# Changes to a minibinder against a Bacteroidales discoidin domain

The target was a discoidin domain-containing protein from Bacteroidales, possibly just one domain of it.

Target sequence: MNKQYQYNGVTTLTDGLKGNGNYKTGRWIAFYRNDMDVTIDLQQPTEISSVAFTTCVEKGDWVFDARGFTVEVSDDGNNFTEVASEEYPAMKESDRNGLYEHKLTFTLVQARYVRVLVPSEKSIPQWHGGRGNSGFLFVDEVTIE

Starting minibinder: GEFVPFDDGELFLSDNGNLFAVLYDDDDGTAFLAYAASFDPDDPESAEEAVEEFLEFLEELRQ

The predicted pose of the binder on its target:
Amino acid sequence: MNKQYQYNGVTTLTDGLKGNGNYKTGRWIAFYRNDMDVTIDLQQPTEISSVAFTTCVEKGDWVFDARGFTVEVSDDGNNFTEVASEEYPAMKESDRNGLYEHKLTFTLVQARYVRVLVPSEKSIPQWHGGRGNSGFLFVDEVTIE
Amino acid sequence: GEFVPFDDGELFLSDNGNLFAVLYDDDDGTAFLAYAASFDPDDPESAEEAVEEFLEFLEELRQ
């Protein structure tokens, strides 16, 4: 069962004539100085083995990739067990702008609640003009399978 | 890039010439970003005009 998580955001009031930037259309969920920490209720015990999400990177807009990805699961919504976790290095100047796909695969588990933790960049790298400041994290839908 | 504060949050003027509104949720402090306008990153007057037009638009919405 696939679940799409969306968070309502403020869209541009002059939109309709701008380009095809996904984050400009309001479909992206933004985090600044805070991490993504969402709990998804699958409504019933469900066997799952992967969680994925997409980020957008545009360094000139201070939009940077995630710094990590952790998945926890629960049967009751209160007691969570970590099933997968990964840390990402800070972006290099040579890293491209554009979309980045992140996926964790783990041993099949049965769960009703899935907690997804995605840290944002808290200190833009030294090679960038915004160095030392927090970056923006833009996330598209979370997919659970 | 540069932050300019206003009553409901902050405006971010990017090096790419994009103006973003950063609005904070009163309850949990979560930031919402929305694209507001474009400006010429080589022309400071165009950035000032974009900010002023956006703030005037917000003022009109409150009427």
């Amino acid at each position: 069962m696939n679940k799409q998580y969306q968070y309502n955001g403020v869209t541009t009031l002059t939109d309709g004539l701008k380009g095809n930037g996904n984050y400009k259309t309001g479909r992206w969920i933004a985090f600044y100085r805070n991490d993504m920490d969402v709990t998804i209720d699958l409504q019933q015990p469900t066997e799952i083995s992967s969680v994925a999400f997409t980020t957008c990177v545009e360094k000139g807009d201070w939009v940077f990739d995630a710094r990590g990805f952790t998945v926890e699961v629960s049967d009751d919504g209160n007691n969570f067990t970590e099933v997968a976790s990964e840390e990402y290095p800070a972006m290099k100047e040579s890293d491209r702008n554009g979309l980045y796909e992140h996926k964790l695969t783990f041993t099949l588990v049965q769960a009703r609640y899935v907690r997804v933790l995605v840290p944002s960049e808290k200190s833009i790298p030294q090679w960038h003009g915004g160095r030392g400041n927090s970056g923006f994290l833009f996330v598209d839908e979370v997919t659970i399978e | 890039g540069e932050f300019v504060p206003f009553d409901d949050g902050e405006l971010f003027l990017s090096d790419n010439g994009n103006l973003f509104a950063v609005l904070y949720d009163d309850d949990d402090g979560t930031a919402f970003l929305a694209y507001a306008a474009s400006f010429d990153p080589d022309d400071p007057e165009s950035a000032e005009e974009a900010v002023e037009e956006f703030l005037e638009f917000l003022e009109e919405l409150r009427q």

All structures and binding effects described here were computed, and none was measured.

## Round 1: E10P+V22I

In the starting design, the first template, both positions lay in strands. Binder E10 grazed target Y32, and binder V22 grazed target Y32 and F136. Predicted affinity decreased, and the binder could not be placed with confidence. Proline removes a backbone NH and may have disturbed the second strand, though the changes were not separated.

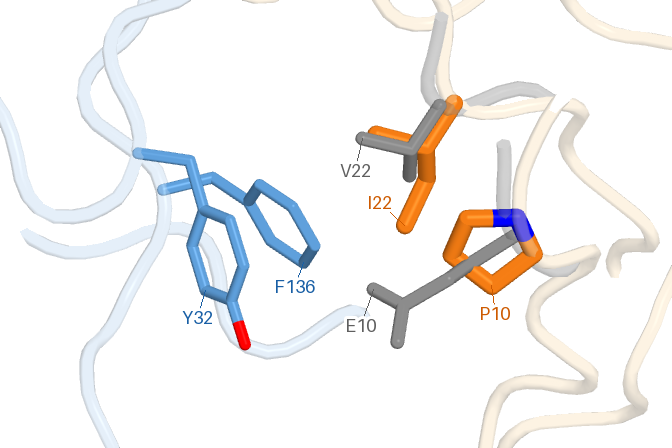
V22I and E10P near target Y32 and F136, with old side chains gray, new ones orange and target residues blue. Only one of the repeated predictions is pictured each time, with dashes for its possible hydrogen bonds; the discussion ignores those that don't recur across predictions.

## Round 2: F12Y+Y35F

Binder F12, in the second strand, rested against target W62 and F136, while Y35, in the fourth, lay against target K24. The predicted effect was strongly negative, with no reliable pose. One ring had gained a hydroxyl and the other had lost one. A polar group may have been hard to accommodate among the target's aromatics, but either change could have been responsible.

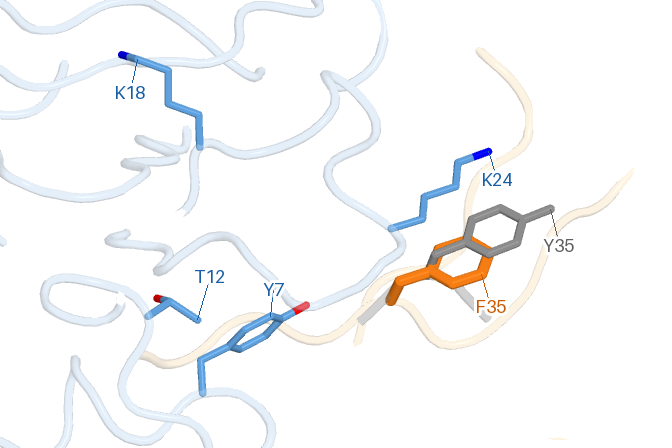
Y35F with target Y7, T12, K18 and K24.

## Round 3: F20Y+V22M

These changes both fell in the binder's third strand, where F20 touched target D61 and V22 just reached target Y32 and F136. Predicted affinity fell. In a shifted pose, binder Y20 hydrogen-bonded to target D61, and M22 made fuller contact with both aromatics. These apparent gains did not explain the decrease.

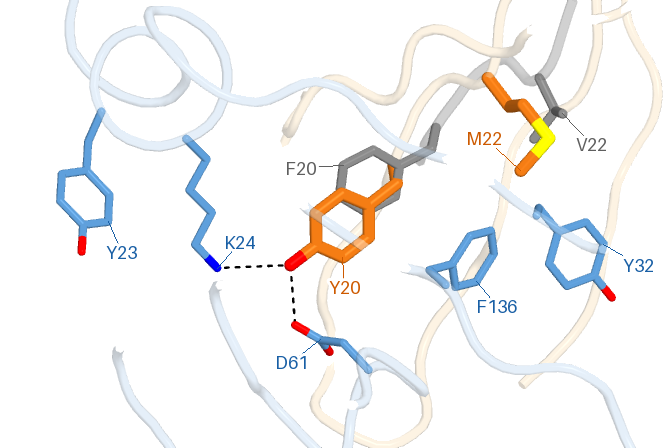
F20Y and V22M among target Y23, K24, Y32, D61 and F136.

## Round 4: F12I+F32M

Binder F12 sat against target W62 and F136, and binder F32, in the fourth strand, brushed target G9 and V10. There was a large decrease in predicted affinity, and no dependable complex emerged. Both replacements were hydrophobic, so the problem may have been shape, since neither offers the flat face of a phenyl ring.

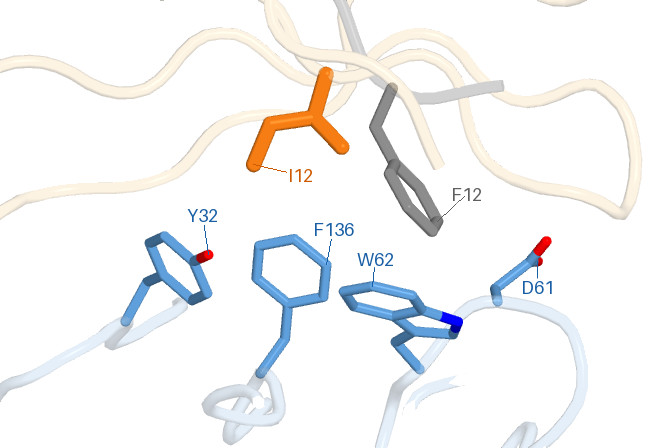
F12I beside target Y32, D61, W62 and F136.

## Round 5: V22I+Y35P

Binder V22 had only glancing contact with target Y32 and F136, and binder Y35 leaned on target K24. The predicted effect was positive, and this design became the template.

The pose moved, with binder I22 settling against target Y32 and F136, and P35 against target Y23, K24 and F138. Binder N18 also came to lie against target K24, while binder F3 lost target F136. Isoleucine's extra carbon and proline's compact ring plausibly improved the fit to these aromatics. V22I had also been part of round 1, so it was no guarantee of a gain.

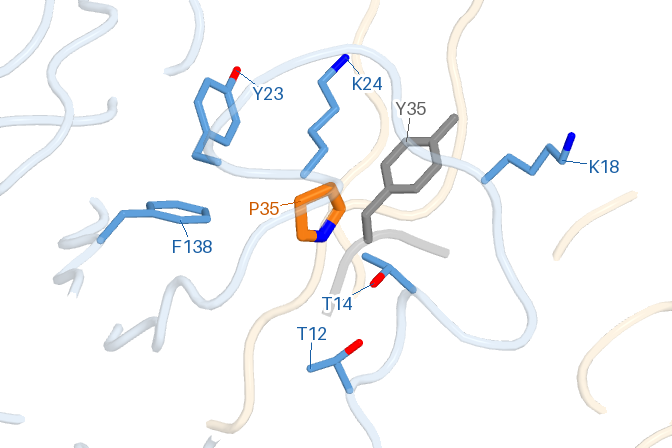
Y35P with target T12, T14, K18, Y23, K24 and F138.

## Round 6: F3Y+N18T

In the new template, binder F3 in the first strand contacted target Y32 and W62, and N18 in the third hydrogen-bonded to target K24 and D61. Predicted affinity dropped sharply, leaving the binder's position uncertain. Threonine may have been too short to reproduce the amide's bonds, and the added hydroxyl at position 3 may have suited the aromatic patch poorly.

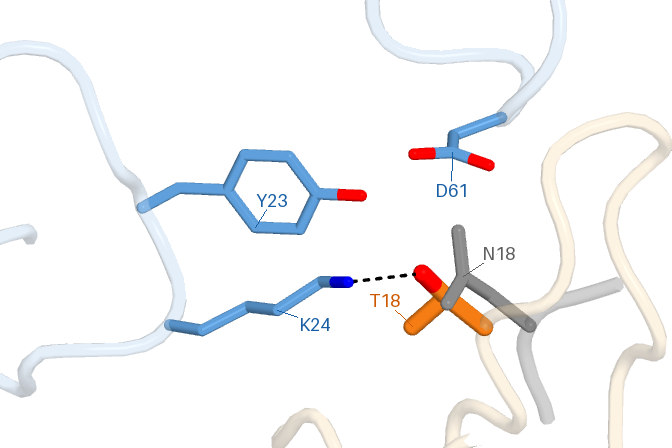
N18T near target Y23, K24 and D61.

## Round 7: N16K+L33M

From a loop, binder N16 hydrogen-bonded to target E58 and D61 and touched target G60. Binder L33, in the fourth strand, lay against target A30, F136 and F138. The pair had a large negative predicted effect.

Binder K16 formed a salt bridge with target E58 but let go of target D61, while M33 kept leucine's partners. As the pose shifted, binder F3 regained target F136, but binder D15 lost its backbone hydrogen bond to target G60, and binder N18 lost target K24. The salt bridge apparently did not compensate for this rearrangement.

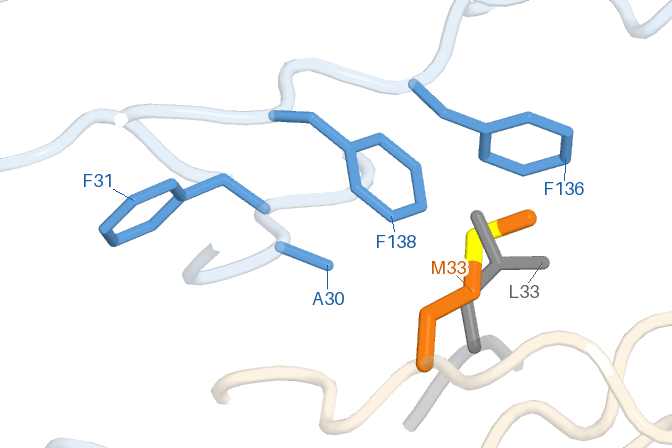
L33M against target A30, F31, F136 and F138.

## Round 8: F3H+N16R

Here the changes replaced binder F3, next to target Y32 and W62, and binder N16, bonded to target E58 and D61. Predicted affinity decreased greatly, and no trustworthy pose was found. Histidine is smaller and more polar than phenylalanine, which may have weakened the aromatic contact. Arginine, like lysine, might seem a match for the acidic target loop, but its length may have been awkward there.

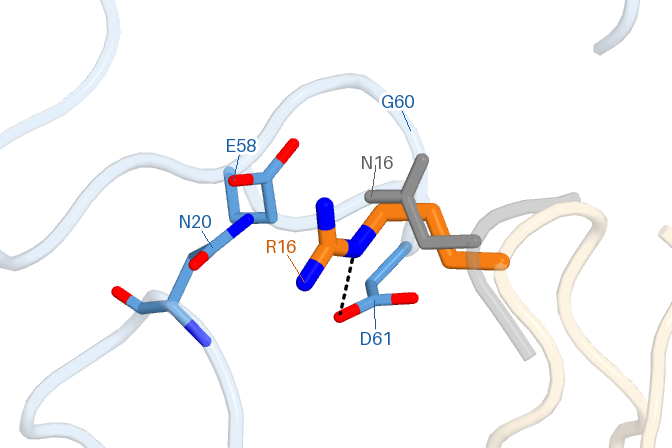
N16R near target N20, E58, G60 and D61.

## Round 9: F3L+F32M

Binder F3 lay against target Y32 and W62, whereas binder F32 had no consistent target contact in this template. The predicted effect was markedly negative, without a well-defined complex. Losing the ring at position 3 was the more direct explanation, although binder F32 could have mattered to the fold.

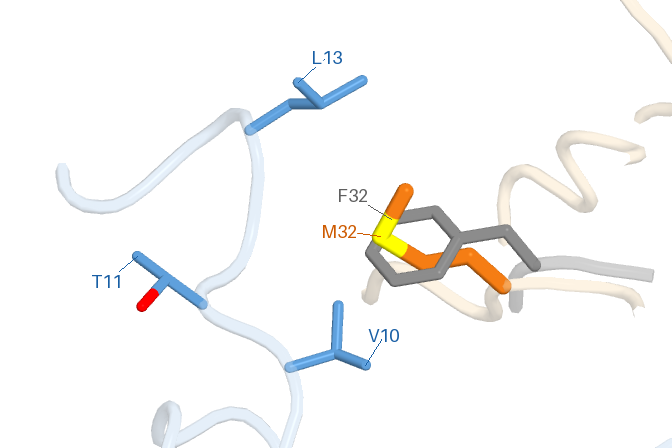
F32M with target V10, T11 and L13.

## Round 10: N16L+L33V

Binder N16 supplied hydrogen bonds to target E58 and D61, and binder L33 covered target A30, F136 and F138. Predicted affinity increased, and both changes were carried into the template.

Binder L16 lay along target E58, G60 and D61 without the hydrogen bonds, and V33 touched target A30, Y32 and F136. The pose shifted, bringing binder F20 onto target F138 and breaking the backbone bond between binder D15 and target G60. That bond was evidently dispensable, so its loss alone was unlikely to explain round 7. Valine suits a strand and may have allowed closer seating, while leucine could cover the loop's nonpolar atoms. Their individual contributions remained unknown.

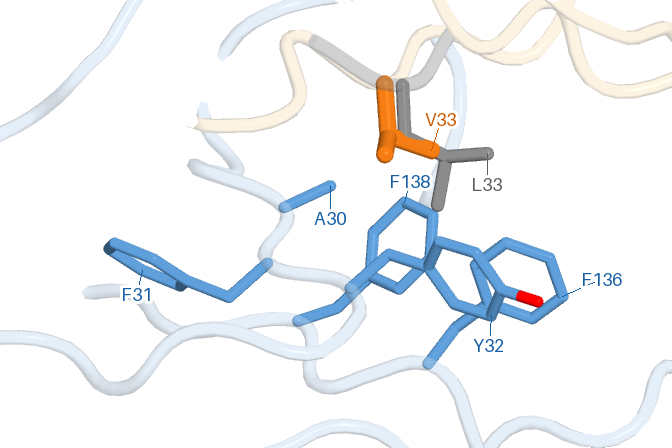
L33V with target A30, F31, Y32, F136 and F138.

## Round 11: G1M+F3I

At the binder's N-terminus, G1 skimmed target W62, and F3 met both that residue and target Y32. A steep decrease in predicted affinity followed, with no convincing placement. Isoleucine probably could not replace the ring's broad surface, in keeping with round 9, though the bulk of methionine may also have interfered.

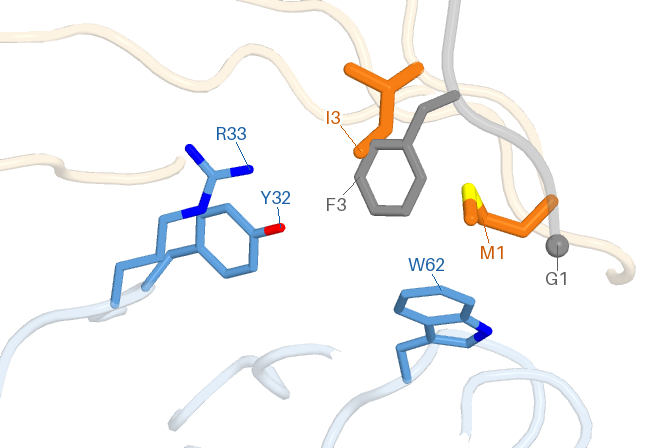
F3I and G1M near target Y32, R33 and W62.

## Round 12: F12V+S38L

Binder F12 contacted target W62 and F136, and S38, in the fourth strand, hydrogen-bonded to the backbone of target G19. The predicted effect was heavily negative, and the pose was unresolved. Valine would cover much less of the aromatic pair, and leucine cannot make serine's hydrogen bond, so both were plausible causes.

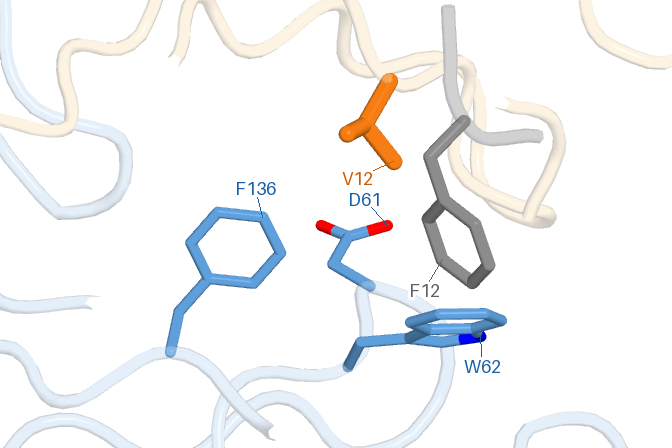
F12V beside target D61, W62 and F136.

## Round 13: Y24F+P35D

Binder Y24, in the third strand, lightly touched target Y32 and R33, while binder P35 rested on target F138. Predicted affinity decreased substantially.

In the altered pose, binder F24 lay against target R33, which also formed a salt bridge with binder E10, but D35 found no lasting partner. Binder F32 lost target T11, and F54 and F57 in the binder's helix lost target L17. A carboxylate is a poor partner for a phenyl ring and may have unseated this side of the interface.

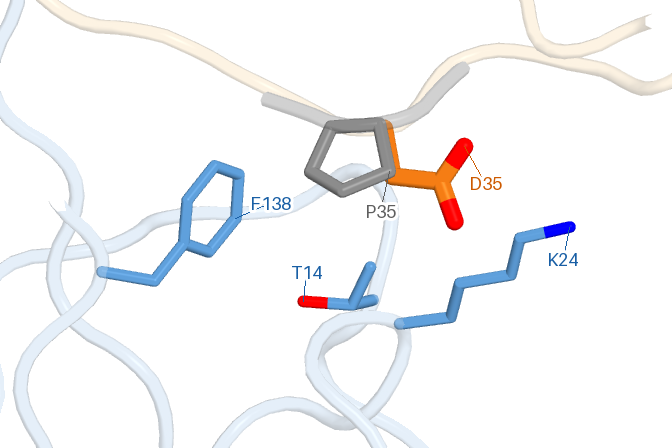
P35D with target T14, K24 and F138.

## Round 14: F12A+N18L

Binder F12 lay against target W62 and F136, and binder N18 hydrogen-bonded to target D61. The result was a large negative predicted effect and no credible pose. Alanine removed the ring, and leucine removed the hydrogen-bonding amide. A leucine next to target D61 had been accepted at binder position 16, but that tolerance may not have extended to position 18.

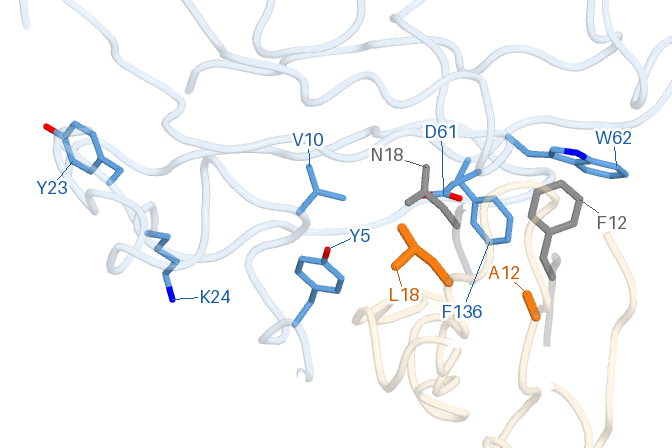
N18L and F12A with target Y5, V10, Y23, K24, D61, W62 and F136.

## Round 15: P35K+A36R

These neighbors lay in the binder's fourth strand, with P35 on target F138 and A36 at the fringe of target L17 and K18. Predicted affinity went down considerably. The pose changed, neither new side chain held a stable target contact, and binder F54 and F57 again parted from target L17. Together with round 13, this suggested that charge of either sign was a poor substitute for proline at position 35.

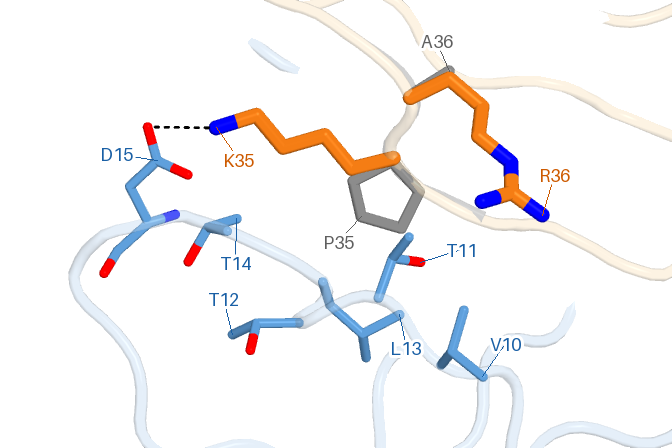
P35K and A36R with target V10, T11, T12, L13, T14 and D15, the old binder being overlaid on the new pose.

## Round 16: F20V+F32M

By now binder F20 was nestled among target Y23, D61, V63, F136 and F138, and binder F32 touched target T11 and L13. The predicted effect was negative. Binder V20 reached only target F136, and M32 made no persistent contact. Binder V33 picked up target F31, and binder S38 hydrogen-bonded to target K24, but these additions apparently did not offset the lost rings.

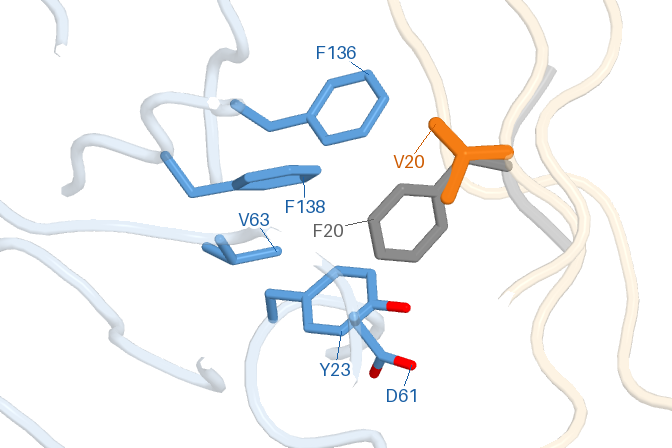
F20V among target Y23, D61, V63, F136 and F138.

## Round 17: G1P+A31Q

Binder G1 was in marginal contact with target W62. Binder A31, in the fourth strand, touched target Y32 and made a backbone hydrogen bond to target N34. Predicted affinity rose, and the design became the template.

Binder P1 rested against target W62, while Q31 hydrogen-bonded to target N34 and the backbone of target Y32. Binder E10 gained a salt bridge with target R33, binder F32 exchanged target T11 for V10, and binder V33 exchanged target Y32 for F31. Proline probably offered the tryptophan a useful nonpolar surface, and glutamine had the reach to bond at the polar edge, although neither was tried alone.

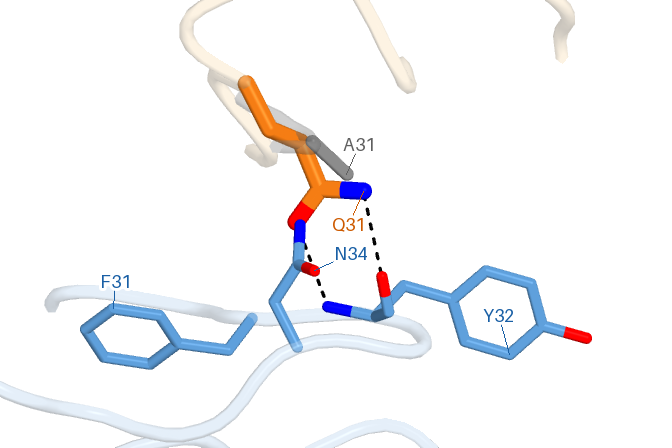
A31Q with target F31, Y32 and N34.

## What the target wants from a binder

The best design came from round 17 and carried G1P+N16L+V22I+A31Q+L33V+Y35P. Its predicted affinity was far higher than that of the start, and its interface was modelled with confidence.

Final sequence: PEFVPFDDGELFLSDLGNLFAILYDDDDGTQFVAPAASFDPDDPESAEEAVEEFLEFLEELRQ

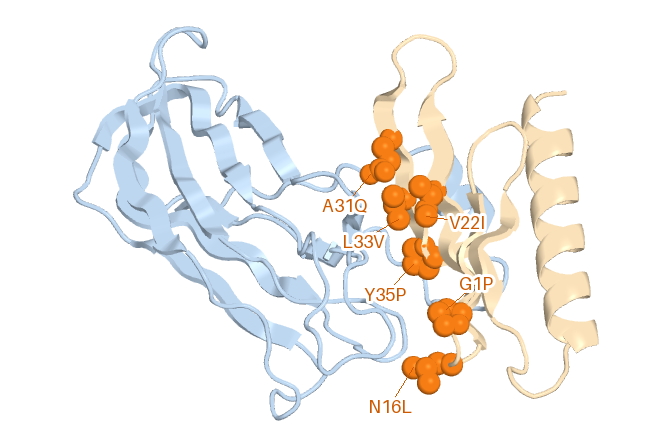
The whole final complex, with the target pale blue, the binder pale orange and side chains that differ from the start as orange spheres.

Because changes came in pairs, the preferences at individual positions were inferences. Above all, the predictions favored hydrophobic cover for the target's aromatic surface. Binder F3 met target Y32 and W62, F12 met target W62 and F136, and F20 met target V63, F136 and F138. Every design replacing one of these phenylalanines, even with tyrosine, had lower predicted affinity.

Around them, the predictions favored compact nonpolar side chains: binder P1 on target W62, I22 on target Y32 and F136, V33 on target A30, F31 and F136, and P35 on target Y23 and F138. Further hydrophobic contact came from binder L23 and F32 on target L13, and F54 and F57 on target L17.

At the polar sites, the favored arrangement kept binder S14 and N18 hydrogen-bonded to target D61, with L16 lying along the same loop, Q31 bonded to target N34, and E10 paired with target R33. The predictions argued against shrinking the central rings, replacing binder N18, or putting long basic residues at binder position 16 or a charge at position 35, and a new salt bridge or hydrogen bond was not by itself a sign of better predicted binding.